# Designing a minibinder against a DUF4440 domain-containing protein

The surface in question combines a helix, the loop leading into it and a nearby strand, mixing hydrophobic side chains with lysines. It belongs to a DUF4440 domain-containing protein from a Flavobacteriaceae bacterium, and a 66-residue minibinder covers it.

Target: MTNYKLLFFLLFTFLVSGQTKISLNDSISIIKVLKFQEEAWNAGNINKFMEGYLKSDKIVFTGSNGSIYGWEETKKRYLRKYSNRTLMGNLKFKIINFQKLSENLIQMQGSFYLKRKIDDSKGFFSLIWKQEKEKWFIISDHTSVSK

Starting binder: DDDDIELDDDDLASLSKKDLMIVLEMLFDDDDDDEETQADKAEIRAAIENGDPDRDDLRRLFRGAQ

Co-folded model of the target and the binder:
Amino acid sequence: MTNYKLLFFLLFTFLVSGQTKISLNDSISIIKVLKFQEEAWNAGNINKFMEGYLKSDKIVFTGSNGSIYGWEETKKRYLRKYSNRTLMGNLKFKIINFQKLSENLIQMQGSFYLKRKIDDSKGFFSLIWKQEKEKWFIISDHTSVSK
Amino acid sequence: DDDDIELDDDDLASLSKKDLMIVLEMLFDDDDDDEETQADKAEIRAAIENGDPDRDDLRRLFRGAQ
Repeated sequence: MTNYKLLFFLLFTFLVSGQTKISLNDSISIIKVLKFQEEAWNAGNINKFMEGYLKSDKIVFTGSNGSIYGWEETKKRYLRKYSNRTLMGNLKFKIINFQKLSENLIQMQGSFYLKRKIDDSKGFFSLIWKQEKEKWFIISDHTSVSK
Repeated sequence: DDDDIELDDDDLASLSKKDLMIVLEMLFDDDDDDEETQADKAEIRAAIENGDPDRDDLRRLFRGAQ
């Protein structure tokens, strides 16, 4: 291996290693969006809850029945499934971890608990957050409900 | 691997107590902690409430919280 190929390899590995850490400000910004969604849900406001998602026809929500594409279709699903305050219940999120995928993409693992009169609902989610114009939005949501 | 949060000086300067209290709520779980974990969480919470968290407090908040 020539000296400049070795130097290039070392520079590349250093740059890639530096991209694996999430900044404190980015993590806090994302956590605040998730908290805002929790508060919006608990106020019965699905319109505000949907502000956590990027308003695009290319986002994806995947649940037990498959994938739904787009912000409007995701909102319609929430409105159909959670058509009243009894079904919406009281939501609590917890965050398990973050993983930086790129400069503007972060993956989050977490859990939800939905306290309801009729029954409780709980499970786990994997979210991909994308930064747009210094704000973070969900572009991919895979949520599993526990039995 | 290591899901560490990067802590640089500019990030530290922009922190607010209100934001850290939200982080604490979203990351900390009160459940099956042993005595040592309970003491660590109490120490971190007190540092944030007093407005004087250091880098170690913040790393522990983001790593050791449940």

None of these binders has been made or tested, so every structure and outcome is a prediction. Each candidate is compared with the working design, the best one so far.

## E to K at position 6

Q: What does reversing a charge in the binder's opening loop do?

A: The change is predicted to be harmless, and the working design stays as it is. E6 rests on the target's K21 and forms backbone hydrogen bonds with its I22 and L24, whereas K6 only grazes L24. Those contacts seem dispensable at this stage.

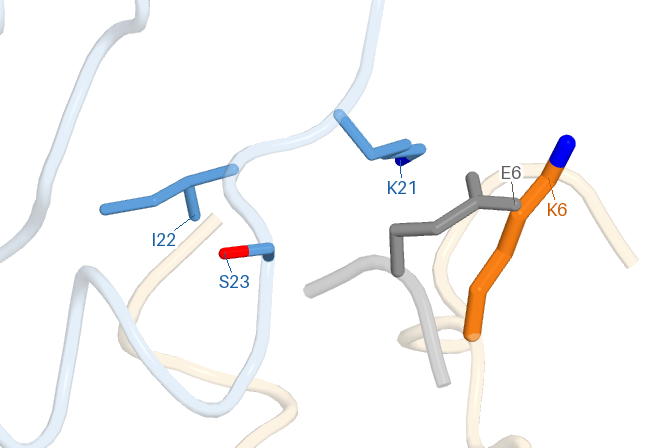
E to K at position 6 near the target's K21, I22 and S23, with the old side chain gray, the new one orange and target residues blue. The close-ups each come from a single predicted structure, whose polar contacts are dashed; the text goes by what most predictions agree on, which may be fewer bonds.

## D to W at position 11, E to D at position 25

Q: How does an aromatic ring in helix 1 fare alongside a shorter acid in helix 2?

A: The pair is predicted to boost binding and joins the working design. W11 keeps the aspartate's contacts with the target's L24 and N25 and also reaches I28. D25 retains salt bridges to the target's K35 and K92, still near the like-charged E38, but loses a backbone hydrogen bond to K94. The pose shifts, and neither change can take the credit alone.

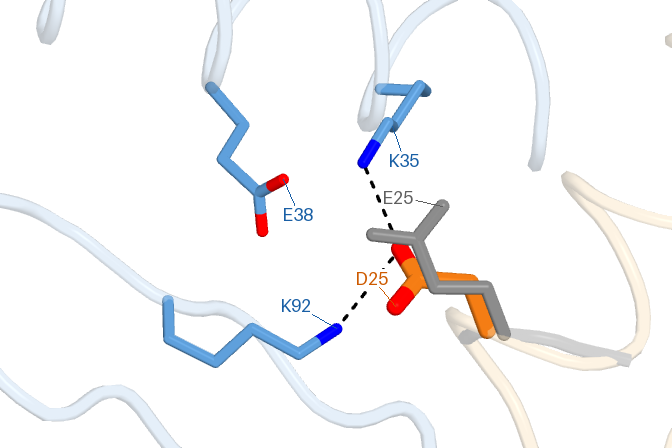
E to D at position 25, with the target's K35, E38 and K92.

## D to T at position 3, F to Y at position 62

Q: What follows from a neutral residue near the N-terminus and an added hydroxyl in helix 4?

A: Together they are predicted to diminish binding sharply. T3 finds the target's N97, where D3 had no steady partner, but Y62 loses the phenylalanine's hold on L24 and I28. The binder shifts, and its W11 leaves the target's N25 and I28. A hydroxyl may suit that hydrophobic patch poorly.

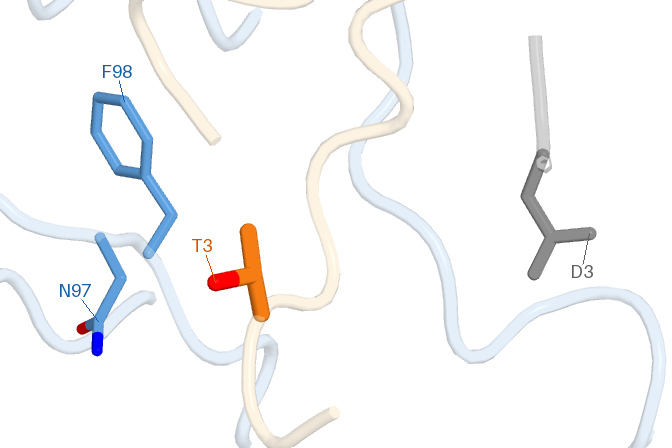
D to T at position 3 near the target's N97 and F98, with the old binder laid onto the new pose.

## M to L at position 26

Q: Can one hydrophobic side chain stand in for another in helix 2?

A: This swap is predicted to be very harmful. M26 nestles among the target's I31, L34, K35, F93 and I95, and its backbone hydrogen-bonds to that of I95. With leucine, no reliable binding arrangement emerges. The site probably needs methionine's long, flexible, unbranched shape.

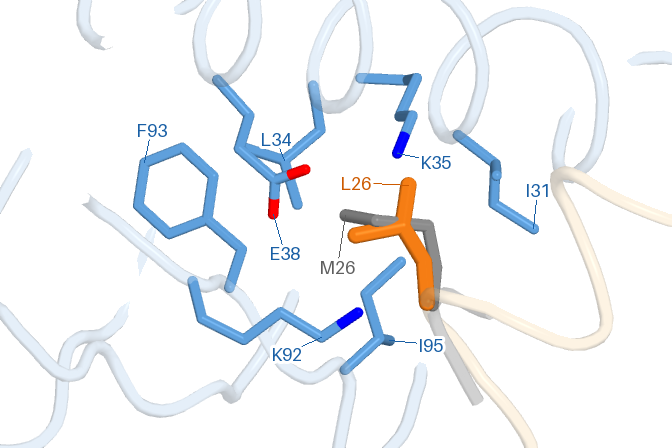
M to L at position 26, among the target's I31, L34, K35, F93 and I95.

## D to E at position 3, G to R at position 64

Q: What happens with longer charged side chains near both ends of the binder?

A: The pair is predicted to diminish binding greatly. Position 3, previously unengaged, now puts an acid near the target's E103. G64 brushes the target's N97 and F98, while R64 has no lasting contact. The pose moves, and the binder's tail loses contacts with the target's S27 and L24. Charge repulsion or lost glycine flexibility could contribute.

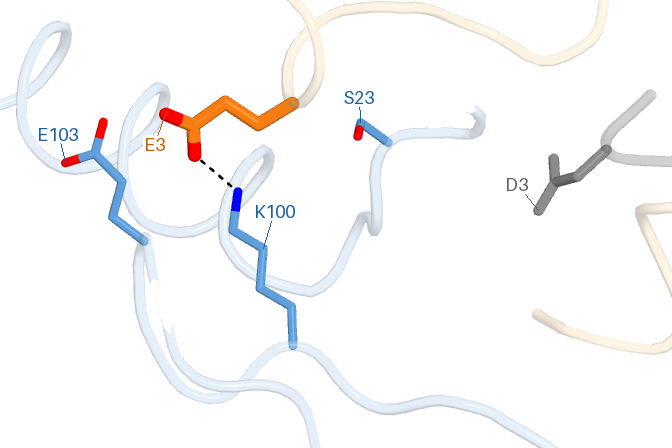
D to E at position 3 near the target's S23, K100 and E103, with the old binder laid onto the new pose.

## D to H at position 25, F to Y at position 62

Q: How does the binder respond to histidine in helix 2 and tyrosine in helix 4?

A: The combination is predicted to be harmful. H25 hydrogen-bonds to the target's E38 and lies against K35 and K92, but gives up the salt bridges to those lysines. The pose shifts, and Y62 again lets go of the target's L24 and I28. That repetition casts suspicion on tyrosine, though it is never tried alone.

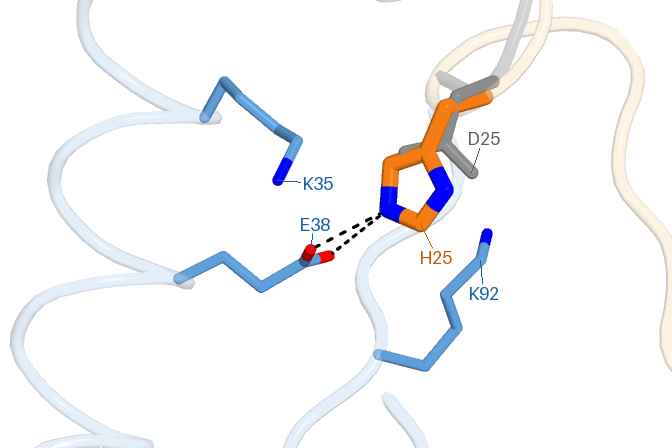
D to H at position 25, with the target's K35, E38 and K92.

## I to L at position 22, A to G at position 65

Q: What comes of moving a branch in helix 2 and removing a methyl group from the tail?

A: These small changes are predicted to be very harmful. Beforehand, I22 leans on the target's K35 and A65 makes a backbone hydrogen bond to its S27. Afterwards the binder has no dependable placement, so the contacts cannot show which change matters.

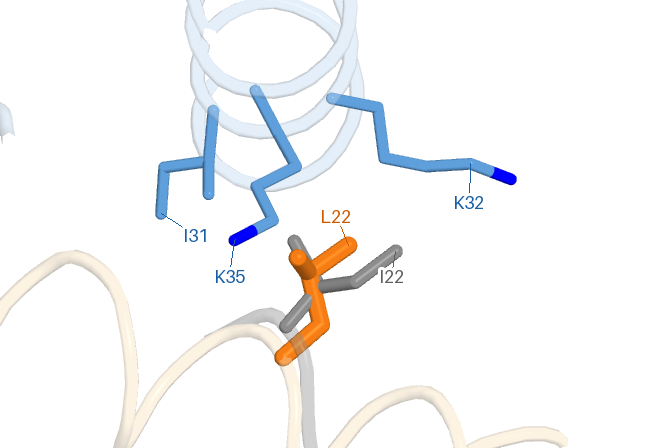
I to L at position 22 near the target's I31, K32 and K35, with the candidate laid onto the earlier pose.

## A to I at position 65

Q: What does a larger hydrophobic residue in the tail do?

A: It is predicted to be harmless, and is not kept. I65 preserves the backbone hydrogen bond to the target's S27 and adds packing against L24, S27, I28, I31 and F98. The chemistry suits this largely hydrophobic patch, yet the extra contacts bring no clear gain.

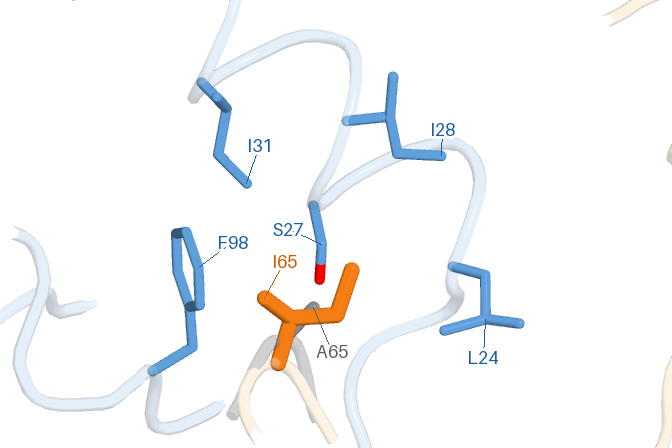
A to I at position 65, with the target's L24, S27, I28, I31 and F98.

## L to A at position 27, A to N at position 65

Q: What if helix 2 loses some bulk while the tail gains an amide?

A: Binding is predicted to diminish. L27 sits against the target's I95, whereas A27 only skims I31 and I95, and the binder's M26 also stops packing against I95. N65 exchanges the hydrogen bond to the target's S27 for contact with F98. Thinner hydrophobic packing is a plausible cause, although position 65 may contribute.

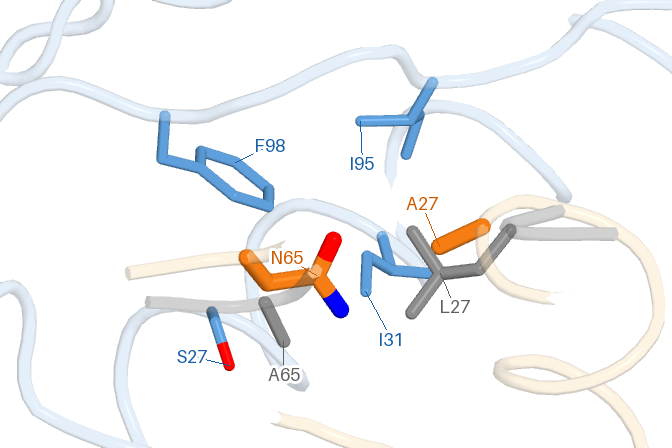
L to A at position 27 and A to N at position 65, with the target's S27, I31, I95 and F98.

## W to E at position 11

Q: How does glutamate compare with tryptophan in helix 1?

A: Glutamate is predicted to be helpful and enters the working design. E11 gives up the target's I28 but still touches L24 and hydrogen-bonds to N25. The binder's D4 gains contacts with the target's I22 and F98, while some others lapse. A flexible polar side chain may serve N25 well while letting the opening loop settle.

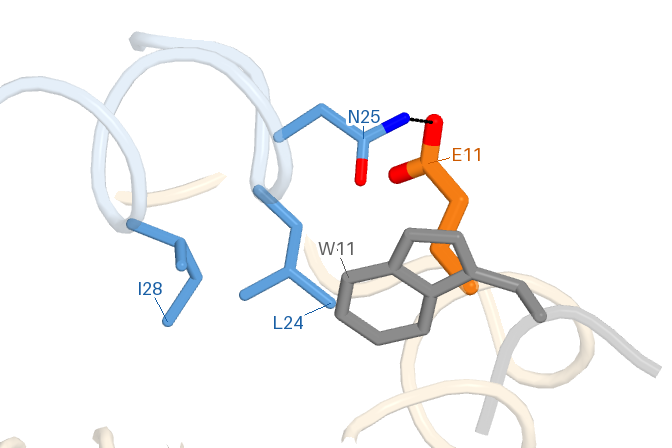
W to E at position 11, with the target's L24, N25 and I28.

## E to D at position 6, L to I at position 27

Q: What do conservative swaps in the opening loop and helix 2 produce?

A: They are predicted to be harmless, leaving the working design unchanged. D6 picks up the target's K21 and keeps the backbone hydrogen bond to I22, though not the one to L24. I27 covers the target's I95 as leucine does, which suggests that either shape fits.

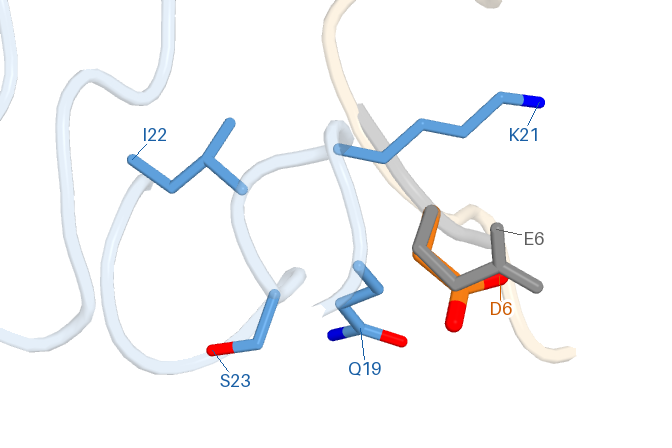
E to D at position 6, with the target's K21, I22 and S23.

## E to H at position 6, E to Y at position 11

Q: What is the effect of replacing both glutamates with rings?

A: The candidate is predicted to diminish binding severely. H6 retains backbone hydrogen bonds to the target's I22 and L24 and adds contact with K21. Y11 keeps the target's L24 and N25 and reaches I28, much as tryptophan does. The binder's D25 loses a backbone hydrogen bond to the target's K94, but the contacts hardly explain so large a drop.

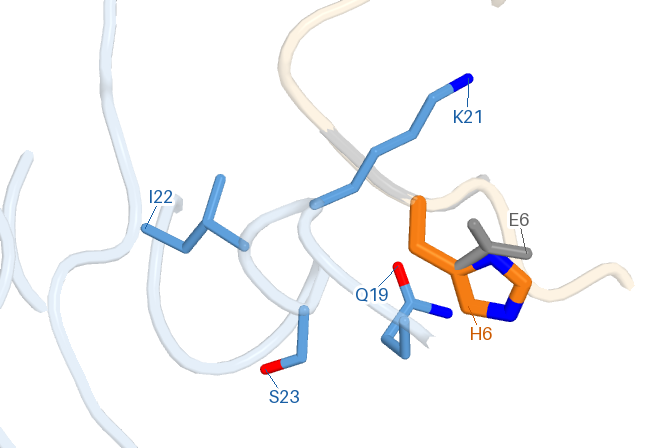
E to H at position 6, with the target's K21, I22 and S23.

## E to D at position 6, L to T at position 15

Q: How does aspartate at position 6 fare when paired with a smaller, more polar loop residue?

A: This pair is predicted to be helpful, and both changes are carried forward. D6 touches the target's K21 while keeping backbone hydrogen bonds to I22 and L24. T15 meets the target's I28 just as leucine does. The binder's E11 gains a hydrogen bond to the target's L24 backbone, and helix 2 adds packing on I31 and K32, though the salt bridge to K92 goes. Threonine may matter, since the earlier candidate with D6 shows no gain, but neither change is isolated.

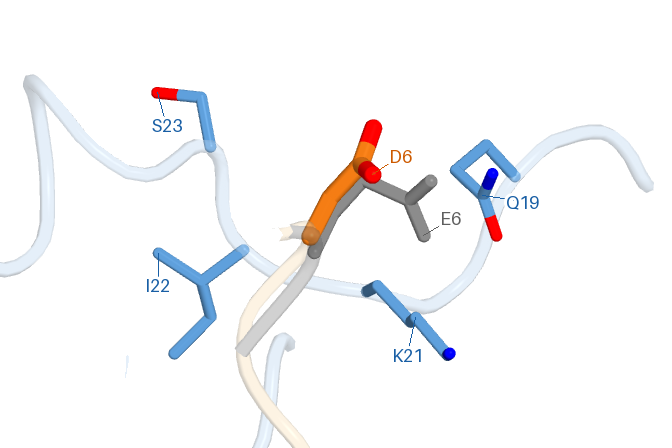
E to D at position 6, beside the target's Q19, K21, I22 and S23.

## D to Y at position 1

Q: What does an aromatic first residue do?

A: It is predicted to be harmful. Neither D1 nor Y1 touches the target consistently, so direct contacts offer no explanation.

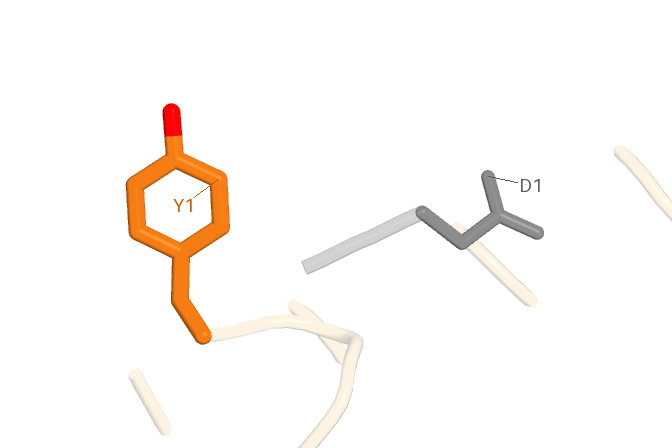
D to Y at position 1, with the old binder laid onto the new pose and no target residue near enough to draw.

## E to D at position 11, M to P at position 26

Q: What results from a shorter acid in helix 1 and a proline in helix 2?

A: The two are predicted to diminish binding drastically. D11 still touches the target's L24 but loses the hydrogen bonds to N25 and the L24 backbone. P26 forfeits methionine's packing and its backbone hydrogen bond with the target's I95. Proline lacks a backbone NH and disrupts helices, making it the likelier cause, especially as the starting binder accommodates D11.

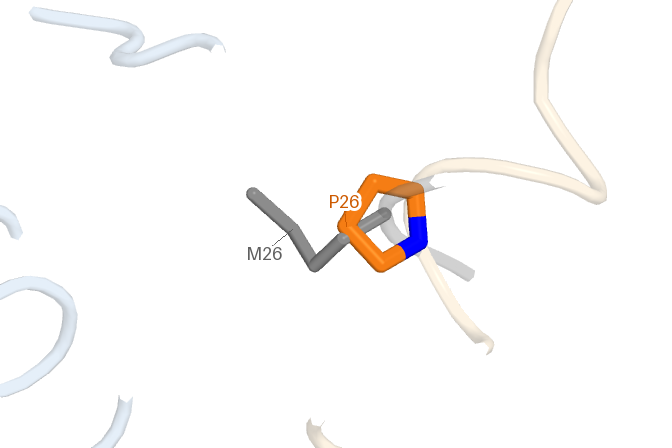
M to P at position 26, with the old binder laid onto the new pose and no target residue near enough to draw.

## D to E at positions 1 and 4

Q: Does side-chain length matter for these N-terminal acids?

A: Lengthening both is predicted to be harmful. Position 1 stays unengaged. E4 keeps the backbone hydrogen bond with the target's I22 but loses aspartate's contact with F98, and the binder's F62 slips off the target's I28. The shorter acid may fit better at position 4.

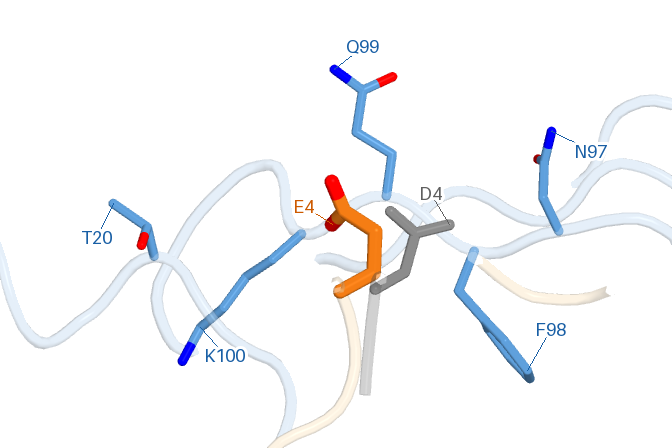
D to E at position 4, with the target's T20, N97, F98, Q99 and K100.

## The resulting design

The best design carries D6, E11, T15 and D25. It is predicted to bind far better than the starting binder, with a confidently modelled interface.

Final binder: DDDDIDLDDDELASTSKKDLMIVLDMLFDDDDDDEETQADKAEIRAAIENGDPDRDDLRRLFRGAQ

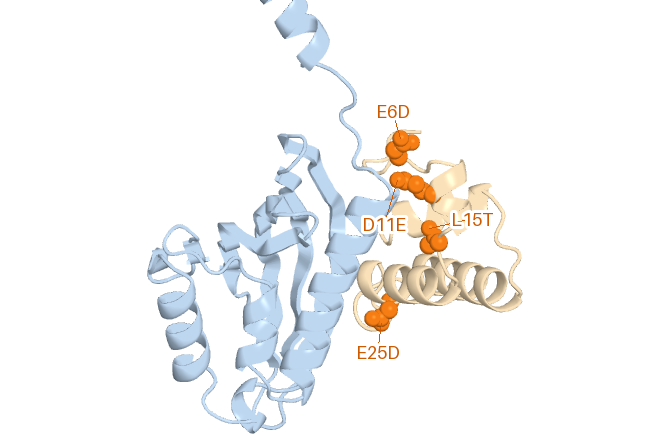
The final complex, with the target pale blue, the binder pale orange and side chains that differ from the start as orange spheres.

## What this target wants

The predictions favor a hydrophobic center on the binder's helix 2. Methionine at position 26 fits among the target's I31, L34, K35 and F93, while leucine or isoleucine at 27 covers I95. Further along the binder, phenylalanine at 62 rests on the target's L24 and I28.

Around this center, they favor acids facing the target's lysines: D19 with K32, D25 with K35, and D32 and D33 with K94. At the other end of the site, the binder's D4 and D6 pair with the target's loop backbone, its E11 hydrogen-bonds to the target's N25, and its T15 meets the target's I28.

The clearest change to avoid is leucine at position 26, followed by tyrosine at position 1. Proline at 26, tyrosine at 62, alanine at 27 and leucine at 22 also look unfavorable, though each appears only alongside another change. Added hydrophobic bulk at positions 11 and 65 makes extra contacts, but is not predicted to outperform glutamate and alanine there.